# Mutants of a minibinder against an archaeal dihydroneopterin aldolase/epimerase domain-containing protein

Target sequence: MKWRVGLEAYEVNAVHGYYDREHEAPQPFIFTVWATLAGNGRIEALEETLNYADIQIAIDEVMHNAPQPIRLMEEMAQGIVDRLAEFAAIASLSIRIEKPNAPLPHPGGLPAIEVLWHRD

Starting minibinder: GRERVPYVLYQAELYAEHAEKRLRGYFGRAERSGRPQDRENAEAYARLVVRMTRRILENLEEAIAEQ

The two are predicted to dock like this:
């Protein structure tokens, strides 16, 4: 038995982006995070699992407490990984970030990135 | 620089708006349901907001100290 704890479609409005003009107003970023737990049996202690509120905290910290605008969604994802990797219960992470209002040359499409991380 | 302090303040304002919406949702659910667990969840989220606010203030102090 292998457990996953997740948070889907968590929307945060924040000031980030590659272009300087993106740094003048907030835009939505949508996060979907799944953590696979290290154990493969009954969960009997809090340190064997992850509270989905801790996923929200990691995202909020990256998105609202950055010292300066983050240019790339890959950097946002790395920041979330760095924070969640501190939880020993996590064996792996899947993080998807969507940027629905990204400046694109043509209308349409949903810009997104996805990272898969595994504990060594 | 000077640009860091205004940025950190604007992001703190956005967090406050984000937190207010979520708090309203949690306490509204608790009021509608009357279930003790829903009230406990709302209070737990409020404590998270307090913790995040402290970290934001620390970041602002660091930004001010730099310029």
């Amino acid at each position: 038995m292998k457990w996953r704890v997740g948070l889907e479609a968590y929307e945060v409005n924040a000031v980030h982006g590659y272009y300087d003009r993106e740094h003048e107003a907030p835009q939505p970023f949508i996060f979907t995070v799944w953590a696979t737990l290290a154990g493969n049996g009954r969960i009997e202690a809090l340190e064997e699992t992850l509270n989905y509120a801790d996923i929200q905290i990691a995202i909020d910290e990256v998105m609202h407490n950055a010292p300066q605008p983050i240019r790339l969604m890959e950097e946002m994802a790395q920041g979330i990984v760095d924070r969640l990797a501190e939880f020993a219960a996590i064996a792996s992470l899947s993080i998807r970030i969507e940027k629905p209002n990204a400046p694109l040359p043509h209308p349409g499409g949903l810009p997104a990135i996805e990272v898969l991380w595994h504990r060594d | 620089g000077r640009e860091r302090v205004p940025y950190v303040l604007y992001q703190a304002e956005l967090y406050a708006e984000h937190a207010e919406k979520r708090l309203r949702g949690y306490f509204g659910r608790a009021e509608r349901s009357g279930r003790p667990q829903d009230r406990e969840n709302a209070e737990a989220y409020a404590r998270l907001v307090v913790r995040m606010t402290r970290r934001i203030l620390e970041n602002l102090e660091e930004a001010i100290a730099e310029q």

All structures and binding outcomes here came from a predictive model, and none was measured.

## p.Gln11Trp and p.Leu48Trp

The first mutant put tryptophan on both binder helices. Gln11, on helix 1, had hydrogen-bonded to target His16 and the backbone of Val15 and Met63, while Leu48, on helix 2, lay against target Ile57. Predicted affinity decreased sharply, and the binder could not be placed reliably. Crowding was plausible, but neither mutation could be blamed individually.

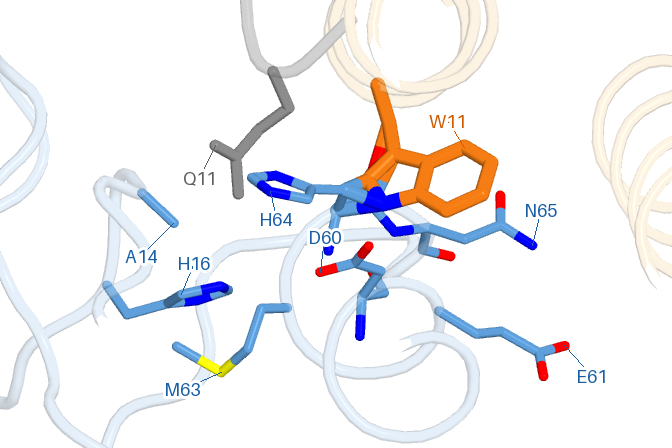
The p.Gln11Trp site, with the old side chain gray, the new one orange and target residues, including His16, Met63 and His64, blue. The close-ups each come from a single predicted structure, whose polar contacts are dashed; the description keeps to bonds found in a majority of the models.

## p.Asn59Leu

Leucine replaced the binder's helix 2 residue Asn59, a hydrogen-bond partner of target Asn65. The prediction was essentially unchanged. Leu59 rested against target Asn65 and Pro67, so packing may have offset the lost bond. The starting design remained the incumbent.

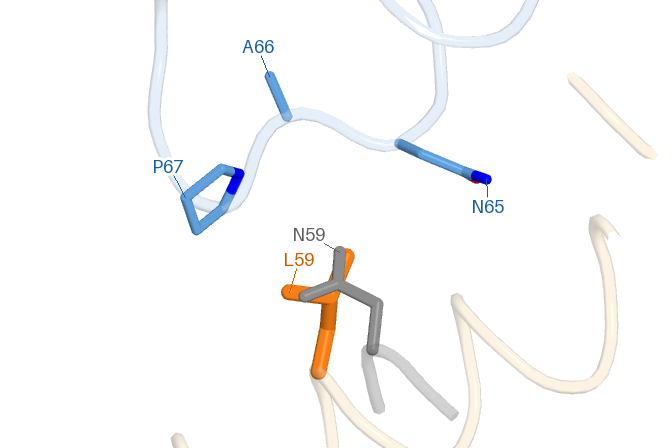
The p.Asn59Leu site beside target Asn65, Ala66 and Pro67.

## p.Asn59Asp

Aspartate at the same position swapped the amide bonded to target Asn65 for a carboxylate. This mutant came out behind in the prediction, with no dependable binding geometry. Since leucine had been tolerated, the negative charge was a likelier cause than loss of the amide.

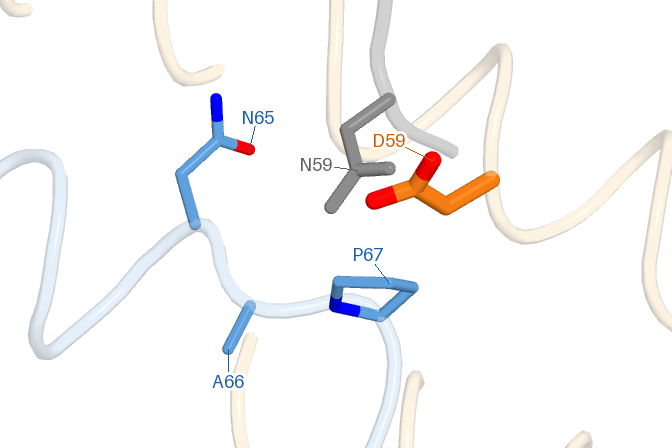
Target Asn65, Ala66 and Pro67 around p.Asn59Asp.

## p.Tyr7Thr and p.Arg55Asn

Binder Tyr7, on helix 1, had hydrogen-bonded to the target's Val15 backbone and covered Val15, Pro67, Gln68 and Pro69. Binder Arg55, on helix 2, had formed a salt bridge with target Glu61. With threonine and asparagine in their places, predicted affinity decreased. The modelled complex was uncertain, and losing either the ring or the charge could have been responsible.

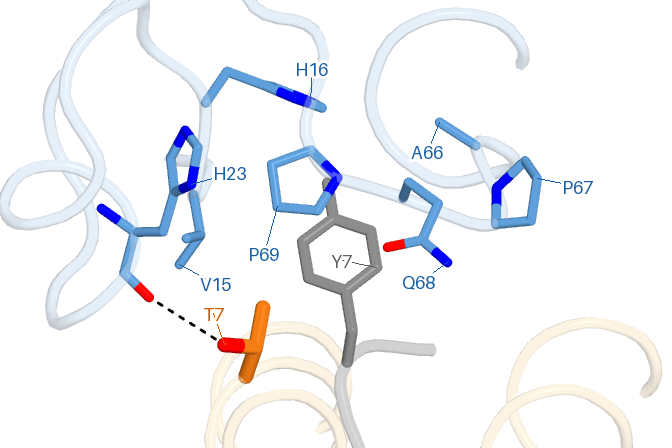
The p.Tyr7Thr site with target Val15, Pro67, Gln68 and Pro69.

## p.Tyr7Ala

Alanine at binder position 7 removed the ring from target Val15 and the Pro67 to Pro69 loop, leaving binder Arg55 intact. Predicted affinity again decreased, and no trustworthy placement emerged. Truncating this side chain was costly by itself, presumably because a methyl group could not span those loops.

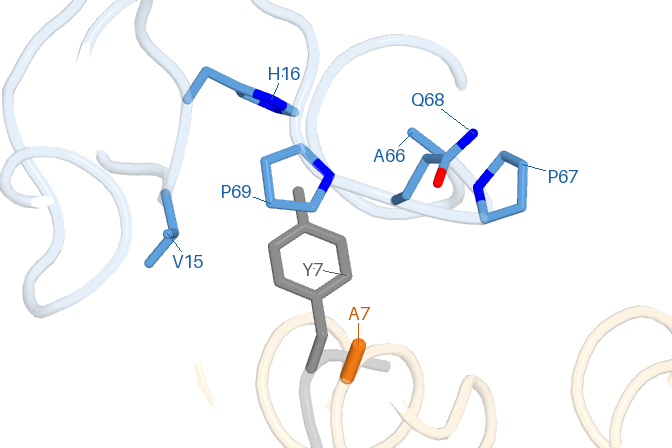
Target Val15 and Pro67 to Pro69 around p.Tyr7Ala.

## p.Tyr7Phe and p.Val8Ala

This pair removed the hydroxyl from binder Tyr7, the partner of target Val15, and shortened neighbouring Val8, which only grazed target Ala66 and Pro67. The mutant finished level in the prediction and was not kept. Phe7 held on to target Pro67, Gln68 and Pro69 but lost Val15, and Ala8 made no lasting contact. An aromatic ring apparently preserved much of what mattered.

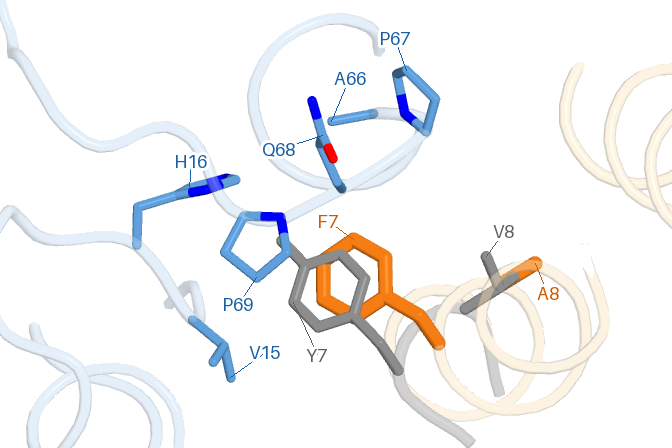
The p.Tyr7Phe and p.Val8Ala sites near target Val15 and Ala66 to Pro69.

## p.Tyr15Leu

Binder Tyr15, midway along helix 1, had leaned on target Asp60 and His64. Substituting leucine left predicted affinity about the same, and the incumbent stood. Leu15 merely brushed target His64, suggesting that the ring's packing had brought little net benefit.

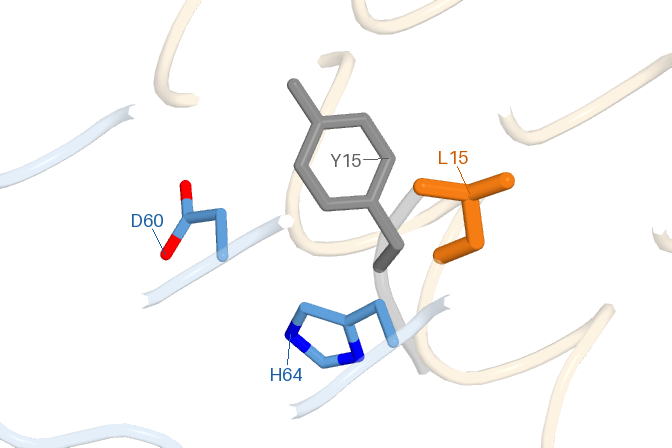
The p.Tyr15Leu site facing target Asp60 and His64.

## p.Leu14Ala and p.Tyr15Ser

Adjacent binder residues shrank together: Leu14, which had touched target Ala14 and Pro26, and Tyr15, over target Asp60 and His64. Predicted affinity increased greatly, making this the incumbent. Binder Ala14 still reached target Pro26, Ser15 hydrogen-bonded to target His64, and binder His18 gained packing against target Val12 and Asp60. Smaller side chains may have let helix 1 seat better, though the mutations' contributions could not be separated.

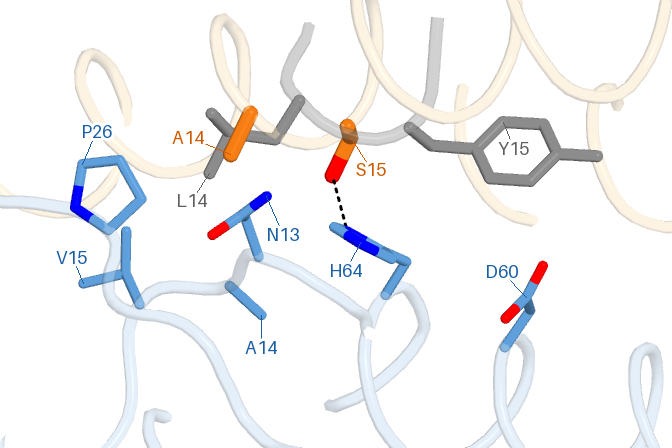
The p.Leu14Ala and p.Tyr15Ser sites with target Ala14, Pro26, Asp60 and His64.

## p.Tyr10Arg

In the incumbent, helix 1 residue Tyr10 lay against target Glu24. Arginine there came out ahead in the prediction and was carried forward. It retained that packing and added a hydrogen bond to the target's His23 backbone. The bond probably helped, as might a positive charge near glutamate, although no salt bridge appeared.

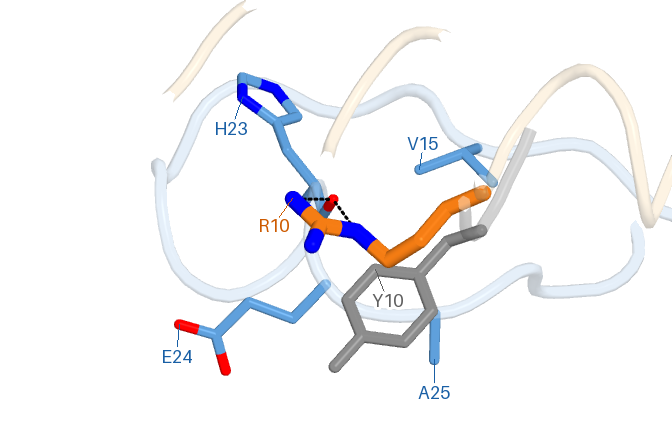
Target His23 and Glu24 beside p.Tyr10Arg.

## p.Tyr7Trp

By now binder Tyr7 touched target Val15, His23 and Pro69, but no longer Pro67 or Gln68. With tryptophan, predicted affinity increased, and the mutation was retained. Trp7 kept the existing contacts, including the hydrogen bond to the target's Val15 backbone, and recovered Pro67 and Gln68. The indole seemed broad enough to bridge the loops while still offering a donor.

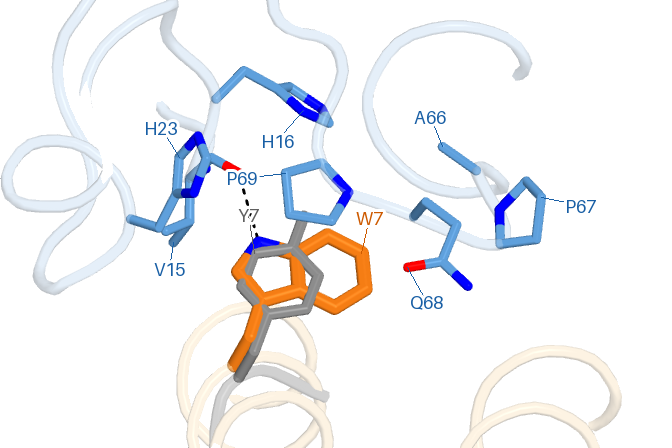
The p.Tyr7Trp site among target Val15, His23 and Pro67 to Pro69.

## p.Ala44Lys

Lysine replaced binder Ala44, a helix 2 residue that scarcely reached target Ile57. Predicted affinity held steady, so alanine stayed. Lys44 did form a salt bridge with target Asp54 and lie along Ile57, but these contacts brought no evident advantage.

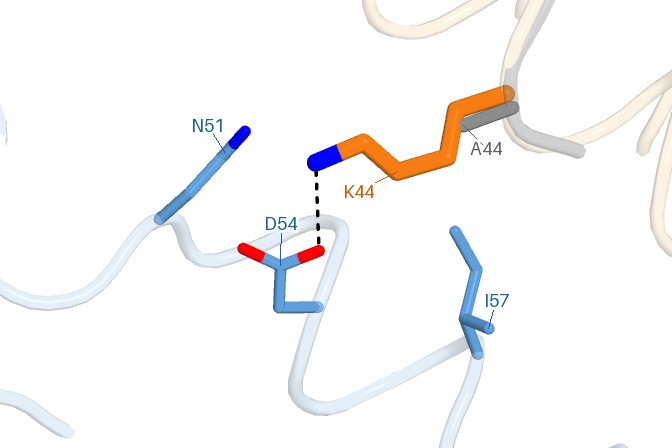
Target Asn51, Asp54 and Ile57 around p.Ala44Lys.

## p.Gln11Met

Methionine removed the amide of binder Gln11, which had bonded to target His16 and the Val15 and Met63 backbone. The mutant roughly tied with the incumbent in the prediction and was set aside. Met11 nestled against target Ala14, Val15 and His64, so a flexible chain of similar size apparently could trade hydrogen bonds for packing.

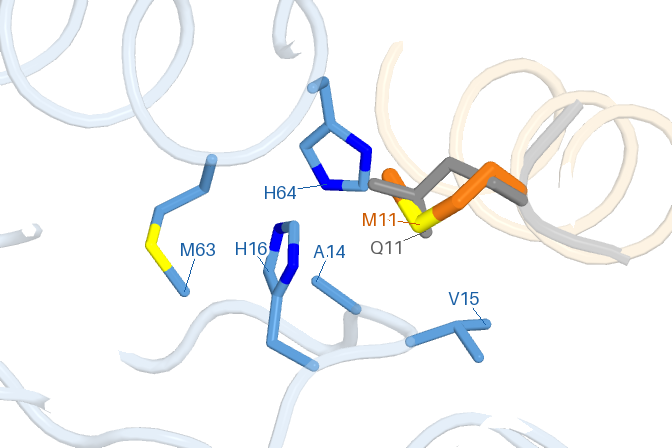
The p.Gln11Met site with target Ala14, Val15, His16, Met63 and His64.

## p.Leu48Val

Binder Leu48, now contacting target Ile57, Asp60 and Glu61, was shortened to valine. Predicted affinity decreased. Val48 reached only target Ile57. Lost contacts need not have been the cause, since valine's β-branched side chain is also poorly suited to a helix.

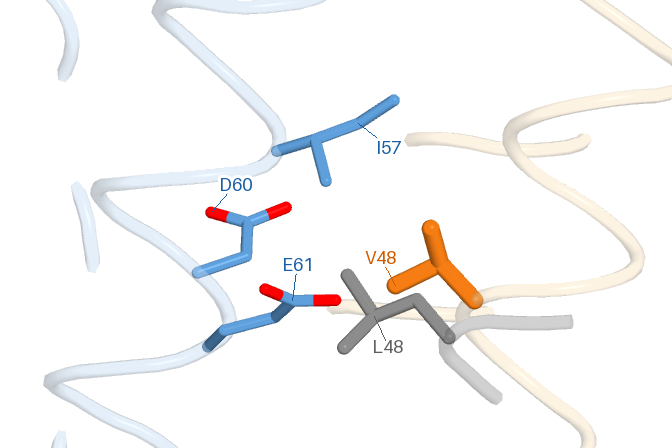
The p.Leu48Val site opposite target Ile57, Asp60 and Glu61.

## p.Tyr26Val

Late in helix 1, binder Tyr26 had rested on target Ala53 and hydrogen-bonded to Gln56. The valine mutant fell behind in the prediction. Val26 had no persistent contact with the target, probably because it lacked both the reach and the hydroxyl.

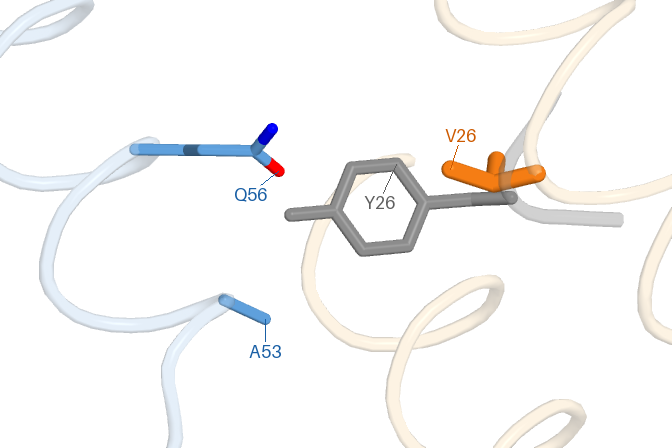
Target Ala53 and Gln56 near p.Tyr26Val.

## p.Trp7Met

Methionine replaced binder Trp7, which had stretched from target Val15 and His23 to the Pro67 to Pro69 loop. The result was a decrease in predicted affinity. Met7 still touched target Val15, His23 and Pro69, but lost Pro67, Gln68 and the backbone hydrogen bond. Hydrophobicity alone seemed a poor substitute for a broad ring with a donor.

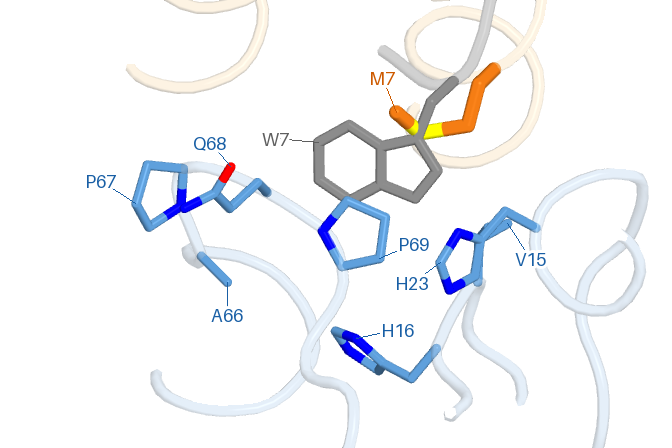
The p.Trp7Met site among target Val15, His23 and Pro67 to Pro69.

## p.Leu48Ala

Binder Leu48, still against target Ile57, Asp60 and Glu61, was cut back to alanine. This mutant came out ahead in the prediction and became the incumbent. Like valine, Ala48 touched only target Ile57, so its own contacts did not explain the difference. Alanine may have relieved bulk while favoring the helix. Elsewhere, binder Gln11 gained packing against target Ala14 and His64, while binder Ser15 lost its hydrogen bond to that histidine.

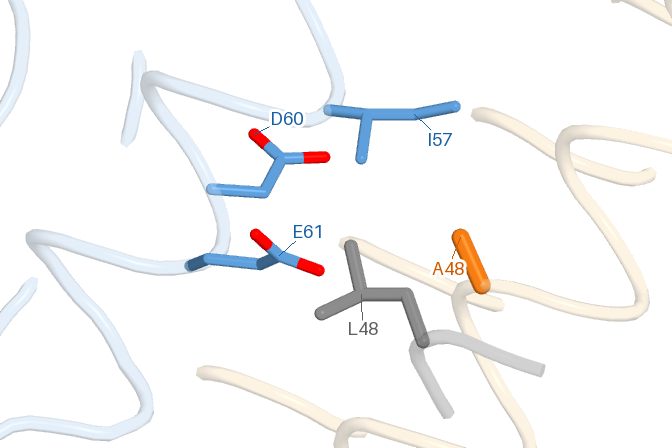
Target Ile57, Asp60 and Glu61 around p.Leu48Ala.

## p.Ala44Lys alongside Ala48

Binder Ala44, still only skimming target Ile57, was again changed to lysine. This time predicted affinity increased, and the mutation was kept. Lys44 made the same salt bridge to target Asp54 and contact with Ile57 as before, and now also packed against Asp54. The backgrounds differed only at binder position 48, one helical turn away, so alanine there may have let the lysine settle more favorably.

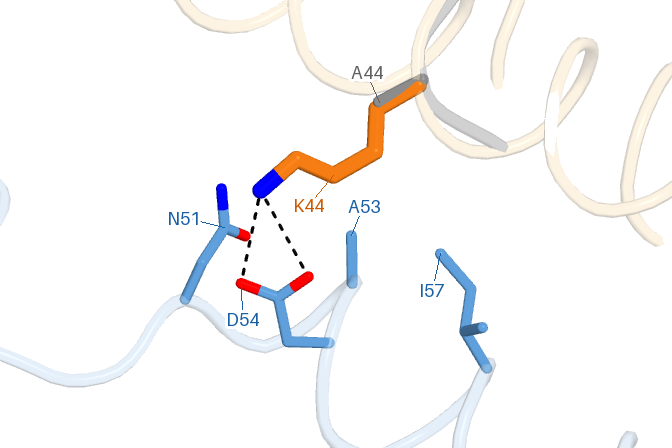
The p.Ala44Lys site with target Asn51, Ala53, Asp54 and Ile57.

## The resulting design and the target's preferences

The best design combined p.Tyr7Trp, p.Tyr10Arg, p.Leu14Ala, p.Tyr15Ser, p.Ala44Lys and p.Leu48Ala. It came out far ahead of the start in the prediction, with a confidently modelled interface.

Final minibinder: GRERVPWVLRQAEASAEHAEKRLRGYFGRAERSGRPQDRENAEKYARAVVRMTRRILENLEEAIAEQ

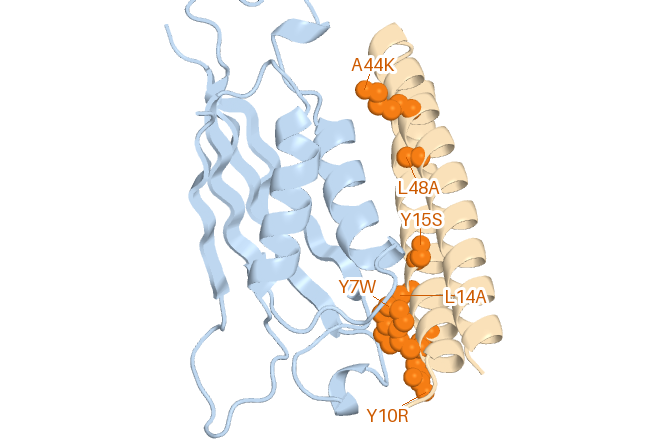
The whole final complex, with the target pale blue, the binder pale orange and side chains that differ from the start as orange spheres.

On binder helix 1, the predictions favored a broad aromatic at position 7, best of all tryptophan, spanning target Val15, His23 and Pro67 to Pro69. They preferred arginine at 10, by target His23 and Glu24, small residues at 14 and 15 together, and tyrosine over valine at 26, reaching target Ala53 and Gln56. Position 11 accepted glutamine or methionine. Binder His18 also sat in the interface, against target Tyr10, Val12 and His64, but was never varied.

On helix 2, they favored alanine at 48 against target Ile57 and, in its company, lysine at 44 paired with target Asp54. Position 59 tolerated asparagine or leucine. The predictions argued against alanine or methionine at 7, valine at 48, aspartate at 59, and tryptophans at 11 and 48 together. Overall, they favored small side chains in the middle of the binding face and longer ones reaching out from either end.